Sequence changes in a minibinder against a putative Victivallis phage tail assembly chaperone

Target, the putative chaperone or possibly one domain of it: MDNHKEITLIAGDKELKFNVGISEYNRYLDEMTMTDKVVPAENFLRRTLADKAQKPLLDELCNAGLTLELAGSVIQEFRPQVTITVKK

Starting design, a 90-residue helical minibinder: SDDEIFEREVRENLEAFAAEARRLFESNGLPFGEEPRAWVEEMVSDVEAAAERARRLLPDLEERRQVISNLLSTFIPLVEAEIRKELRAQ

In silico complex, binder last:
């Protein structure tokens, strides 16, 4: 069974929504290779983007170099992980 | 300055990430050899590039921190997934 979770990110003053299920998450992990990380992340974001009218905004953020960060933020909300914490 | 604080924090976080990736491999009985080291160095390079963009584009230190935190939060699950693939191949 592939239940989807809606995840909302705030990028500056703009909002992006993603619908993520375990199949999308597993496909993302399977596509990652030692030499190819950005394309699988971009594909993951495009496949899970809830409102396709927001594709130009997603493309703009990805072109600004935020592809991996966006994917990581979506994945963090879908499946919280123990992560390296910035010391303050 | 905020730039100096951010640069130091990024360096510290990358060192911690590389150390954690090594620990994850070794704690699973896997060598942290040439290929996984090269892969981790590529991830480090990706974060360094993202940090430089964040420094130039985001005036607020906390926004810069969030970008780096989110990026690194992506990478630990990928290390874990690679370890699982290696263990299945044994």
């Amino acid at each position: 069974m592939d239940n989807h979770k809606e995840i909302t990110l705030i990028a500056g003053d703009k909002e992006l929504k993603f619908n993520v299920g375990i199949s999308e998450y597993n496909r993302y992990l399977d596509e990652m290779t030692m030499t190819d990380k950005v394309v699988p992340a971009e594909n993951f974001l495009r496949r899970t983007l809830a409102d396709k009218a927001q594709k130009p905004l997603l493309d703009e953020l990805c072109n600004a170099g935020l592809t991996l960060e966006l994917a990581g933020s979506v994945i963090q909300e879908f499946r919280p992980q123990v992560t390296i914490t910035v010391k303050k | 300055s905020d730039d100096e604080i951010f640069e130091r924090e990024v360096r510290e976080n990358l060192e911690a990430f590389a150390a954690e990736a090594r620990r994850l491999f070794e704690s699973n009985g896997l060598p942290f050899g040439e290929e996984p080291r090269a892969w981790v160095e590529e991830m480090v390079s990706d974060v360094e590039a993202a940090a430089e963009r964040a420094r130039r584009l985001l005036p607020d230190l906390e926004e810069r921190r969030q970008v780096i935190s989110n990026l690194l939060s992506t990478f630990i699950p990928l290390v874990e997934a690679e370890i699982r693939k290696e263990l299945r191949a044994q």

The site on the target is largely helical. It comprises Y25, Y28 to E31, K37 and much of the stretch from A64 to Q76, together with the M32 to T35 loop and R79. All structures and binding effects described here are computed, and none is measured. Each variant is compared with the parent sequence, the best design up to that point. Changes always refer to binder residues.

1. N13->V / R65->Y alters helices 1 and 3 of the starting design, which has no reliable placement on the target and hence no assignable contacts. Relative to the parent sequence, the pair is predicted to be detrimental to binding. The variant's placement is also uncertain, so contacts offer no explanation, and it is dropped.

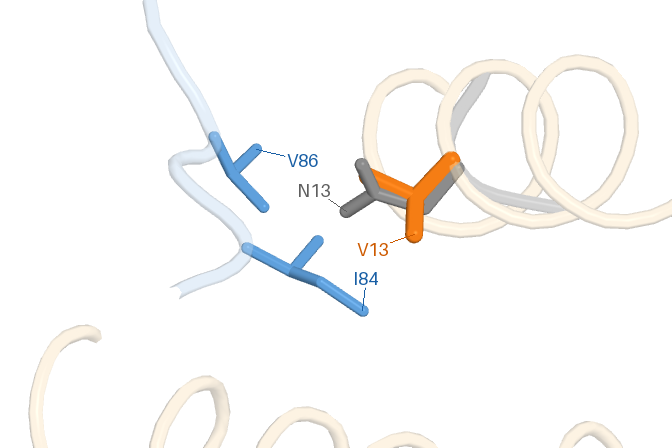
N13->V near target I84 and V86, with the old binder laid onto the new pose, the old side chain gray, the new one orange and target residues blue. Here and below, any dashes link polar atoms that lie close in one sampled model; the text counts only contacts that most of the models share.

2. M43->V / D46->M replaces two helix 2 residues whose partners are undefined. Given these changes, binding is expected to be diminished. The variant gives up a negative charge, but without a dependable pose the cause stays open. The parent sequence stands.

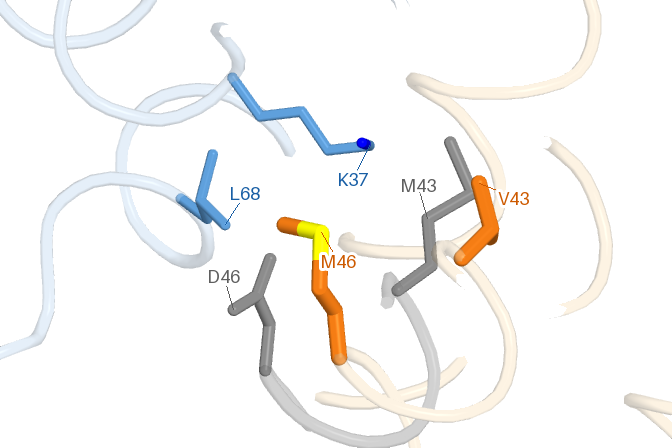
M43->V / D46->M with target K37 and L68.

3. V67->Y / L72->K exchanges two aliphatic helix 3 residues, neither with established contacts, for an aromatic and a charged one. Predicted binding decreases. The complex remains too uncertain to interpret, and neither change is kept.

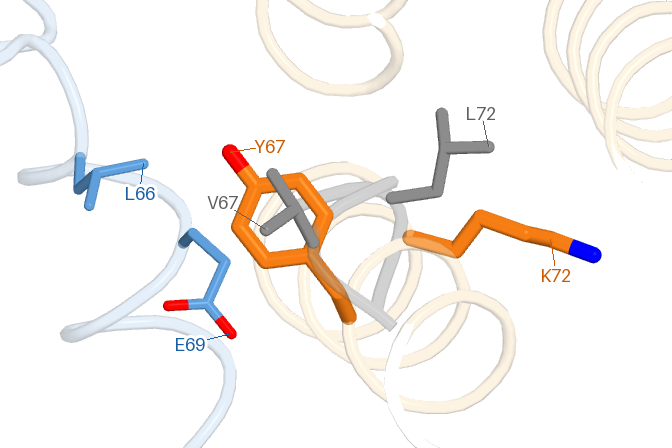
V67->Y / L72->K with target L66 and E69.

4. V67->Y / F75->L combines the same tyrosine with a smaller side chain at 75, again where contacts are unknown. The modelled effect on binding is unfavorable, and the variant is discarded. No reliable pose emerges. Y67 is common to this setback and the previous one, but is never tested alone.

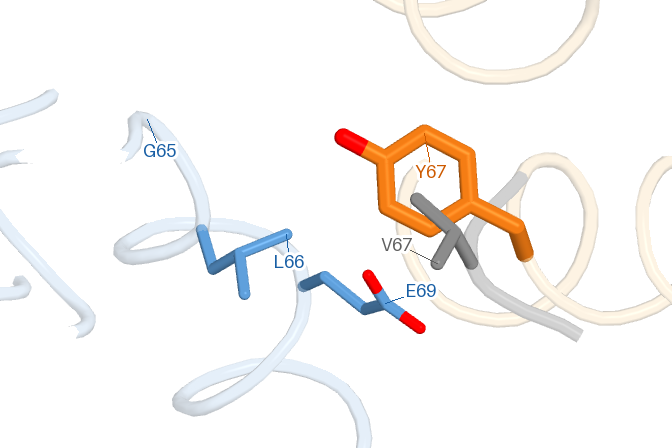
V67->Y with target G65, L66 and E69.

5. L72->F / T74->L enlarges one helix 3 residue and makes another nonpolar, neither having known partners. Binding is expected to improve, and the variant becomes the parent sequence. The binder now has a defined pose, with L74 against target Y28, L68, A71 and G72, while F72 makes no persistent contact. Leucine plausibly fills a hydrophobic hollow over the small alanine and glycine, although the two changes are not separated.

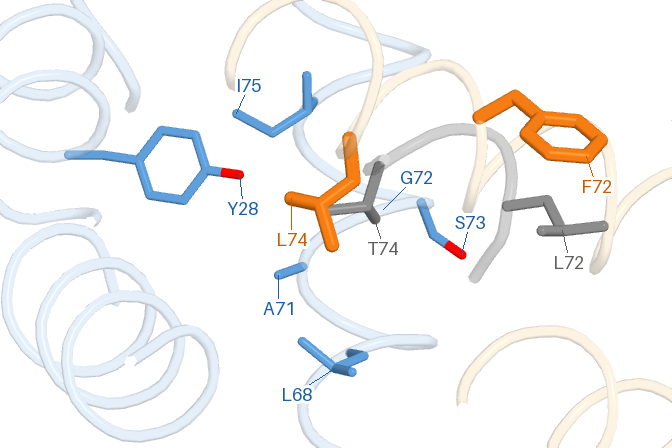
L72->F / T74->L with target Y28, L68, A71, G72 and I75.

6. R84->L / K85->V removes two positive charges from helix 3. R84 grazes target L29, while K85 hydrogen-bonds to the backbone of target L29, D30 and M32 and rests against D30. Computed binding decreases, and the parent sequence is retained. The pose becomes uncertain, possibly because valine cannot donate side-chain hydrogen bonds to the carbonyls at the end of the target helix.

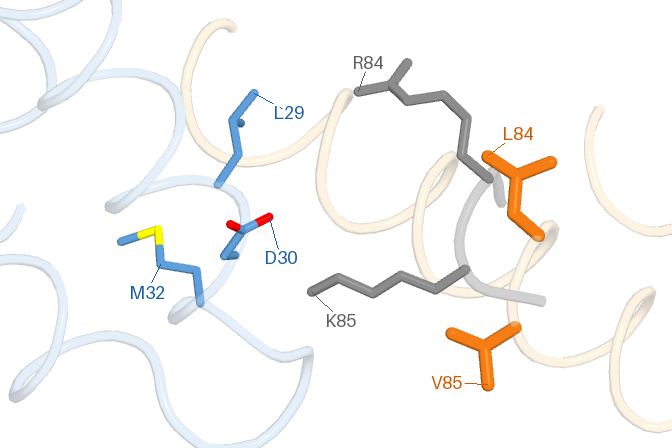
R84->L / K85->V with target L29, D30 and M32.

7. D46->Y / I76->H replaces a helix 2 aspartate that forms a salt bridge with target K37 and touches target L68, along with an isoleucine lacking steady contacts. The pair is predicted to be strongly detrimental to binding and is rejected. The binder no longer docks reliably. Loss of the charge pair is a reasonable explanation, consistent with variant 2, though H76 may contribute.

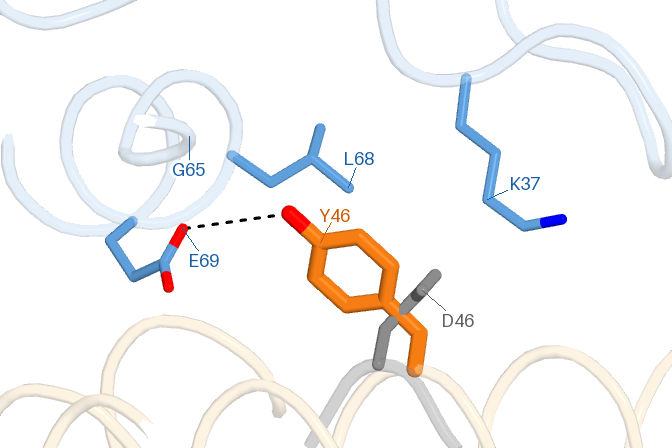
D46->Y with target K37, G65, L68 and E69.

8. E42->S / E82->I replaces two glutamates: E42 in helix 2 forms a salt bridge with target K37, and E82 in helix 3 lies against target M34. Given these changes, improved binding is expected, and both are carried forward. S42 hydrogen-bonds to target K37, and I82 covers target T33 and M34. Binder A81 and E86 gain contacts with target L29 and M34, respectively, while binder W39 loses a hydrogen bond to the M34 backbone. Isoleucine may suit the methionine-bearing loop better than a charged residue, but its share of the gain is unresolved.

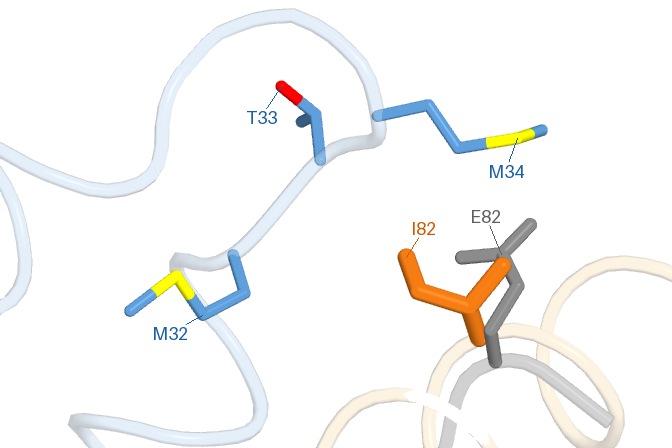
E82->I with target M32, T33 and M34.

9. F72->L / K85->R restores leucine at a position with no stable contact and replaces the lysine bonded to the target backbone. Predicted binding decreases, so neither change is kept. R85 preserves the hydrogen bonds but not the packing against target D30. Binder I76 meets target I84, which L72 also brushes, while binder S73, F75 and A81 lose packing against target Q76, L68 and L29, respectively. The bulkier arginine or the smaller residue 72 may shift helix 3.

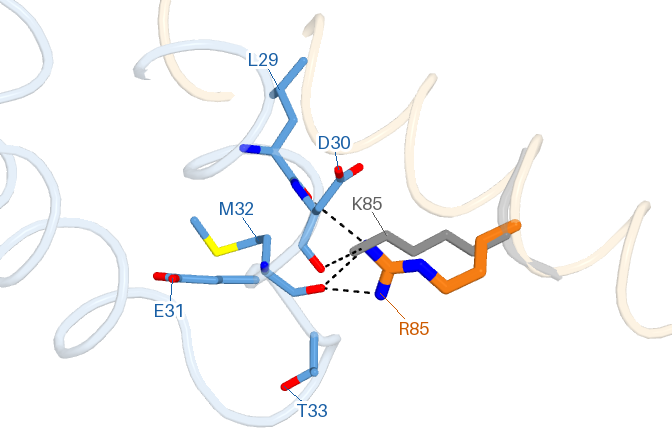
K85->R with target L29 through T33.

10. A81->M / K85->L enlarges an alanine lying against target L29 and removes the lysine's bonds to the backbone of target L29, D30 and M32. The modelled effect on binding is severely detrimental, and the variant is discarded. No dependable pose remains. Leucine cannot supply those bonds, and methionine may crowd target L29.

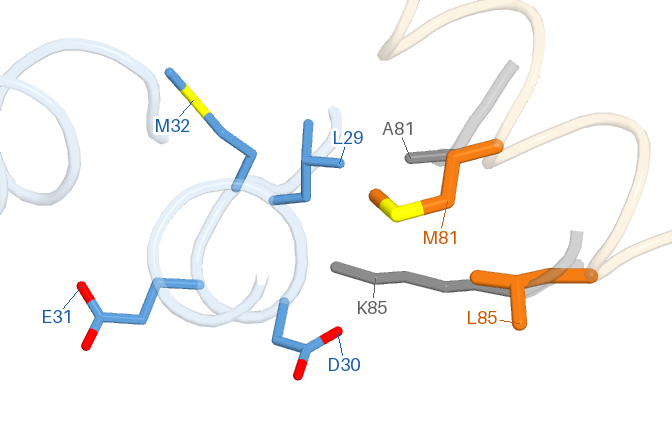
A81->M / K85->L with target L29 through M32.

11. L74->R / I76->F changes the leucine seated on target Y28, L68, A71 and G72, and an isoleucine now just reaching target T85. Binding is expected to be greatly diminished, and the parent sequence stands. The binder's placement becomes uncertain. Burying a charge in a nonpolar patch is the likely cost, although F76 cannot be excluded.

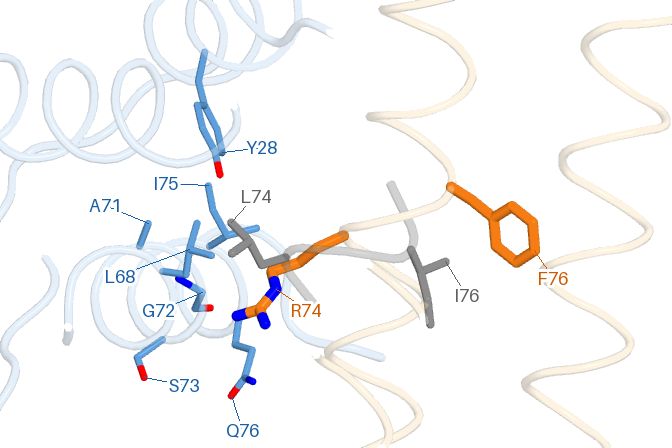
L74->R / I76->F with target Y28, L68, A71, G72 and I75.

12. E35->R / L74->F reverses a helix 2 charge beside target M34 and puts an aromatic ring in place of the same leucine. Computed binding decreases, and the pair is dropped. R35 still touches target M34. F74 keeps the leucine's partners, adds target M32 and I75, and makes a backbone hydrogen bond to target Y28, while binder R53 bonds to the backbone of target G65. These added contacts do not explain the decline, which could reflect crowding or the charge reversal.

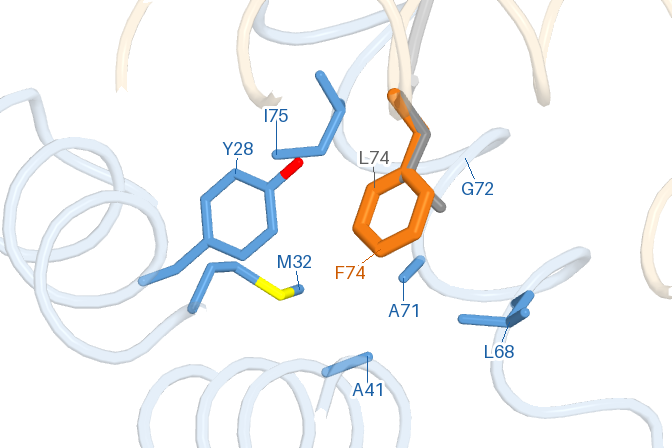
L74->F with target Y28, M32, L68, A71, G72 and I75.

13. F25->L / W39->R replaces two aromatics near target M34: F25 in helix 1 skims it, and W39 in helix 2 presses against it. The pair is predicted to be highly detrimental to binding and is not retained. The pose is no longer well defined. Arginine is probably a poor partner for the methionine, and the smaller residue 25 may loosen the binder's own packing.

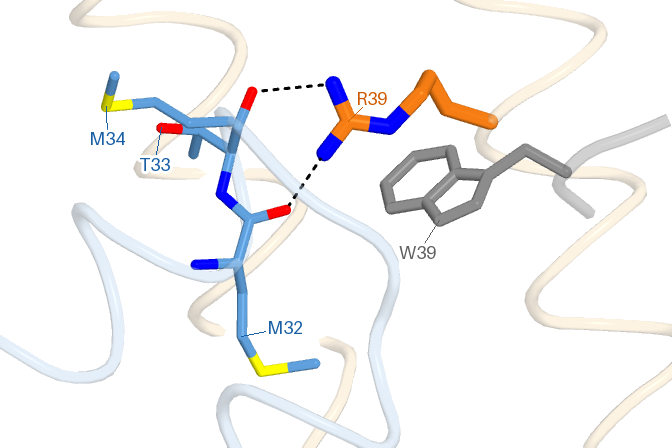
W39->R with target M32, T33 and M34.

14. S73->G removes a helix 3 side chain that touches and hydrogen-bonds to target Q76. Given this single change, binding is expected to improve, and G73 enters the parent sequence. Glycine makes only marginal contact with target Q81, while binder R53 gains a hydrogen bond to the backbone of target G65. The serine's bond appears dispensable, and the freed space may let the helices settle more favorably.

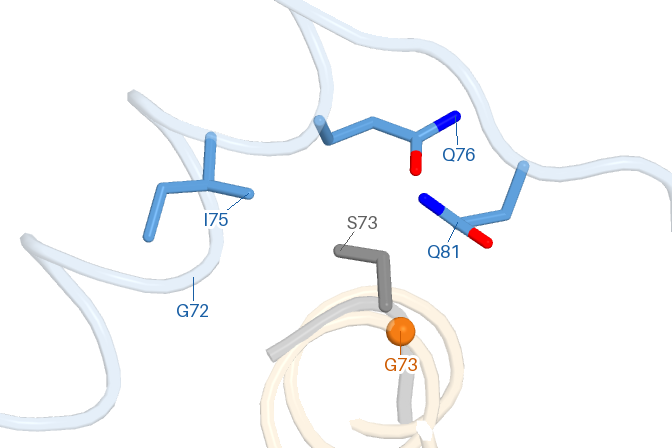
S73->G with target G72, I75, Q76 and Q81.

15. E12->A / W39->F changes a helix 1 residue with no lasting target contact and shrinks the aromatic against target M34. Predicted binding is essentially unchanged, so the parent sequence stays. F39 keeps the M34 contact and binder F25 joins it, while binder N70 loses packing against target S73. Together with variant 13, this suggests that either aromatic ring can serve at 39.

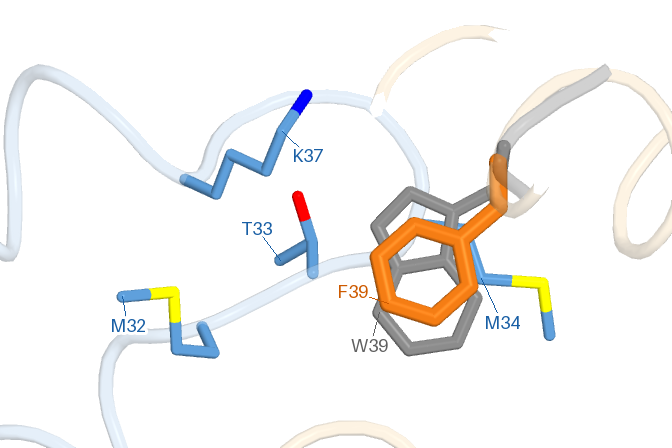
W39->F with target M32, T33, M34 and K37.

16. V67->M / P77->I replaces two helix 3 residues with only glancing contacts, V67 to target E69 and P77 to target Y25, L29 and Q81. The pair is predicted to be strongly beneficial for binding and is kept. M67 lies against target E69, and I77 against target L29 and R79. Binder L74 trades target L68 for I75, and binder N70 loses contact with target G72. Fuller packing and removal of a helix-distorting proline may both help, though neither change is isolated.

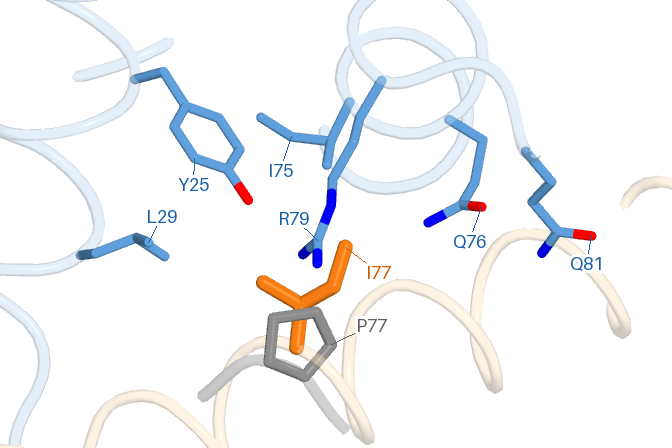
P77->I with target Y25, L29, R79 and Q81.

The best design overall carries E42->S / V67->M / L72->F / S73->G / T74->L / P77->I / E82->I. It has a confidently modelled interface and is predicted to bind far better than the starting design.

Final sequence: SDDEIFEREVRENLEAFAAEARRLFESNGLPFGEEPRAWVESMVSDVEAAAERARRLLPDLEERRQMISNLFGLFIILVEAIIRKELRAQ

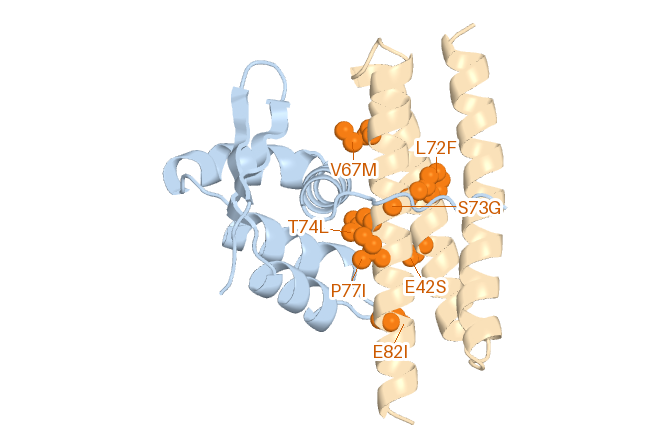
The whole final complex, with the target pale blue, the binder pale orange and side chains that differ from the start as orange spheres.

Against this target, the predictions favor a nonpolar face on binder helix 3. Leucine at 74 sits over target Y28, A71, G72 and I75, flanked by binder L71, F75 and L78. Binder I77 and a small A81 meet target L29, I82 meets target T33 and M34, and M67 meets target E69. Glycine is preferred to serine at 73, the only preference tested alone. On helix 2, an aromatic at 39 suits target M34.

The favored polar anchors are K85 for the backbone of target L29, D30 and M32, and D46 with S42 for target K37. In the final model, binder R53 also engages target G65 and E69, and binder N70 bonds to target S73. With the caution that they come from paired changes, the predictions argue against replacing K85 or D46, placing arginine at 39 or 74, and adding bulk at 74 or 81.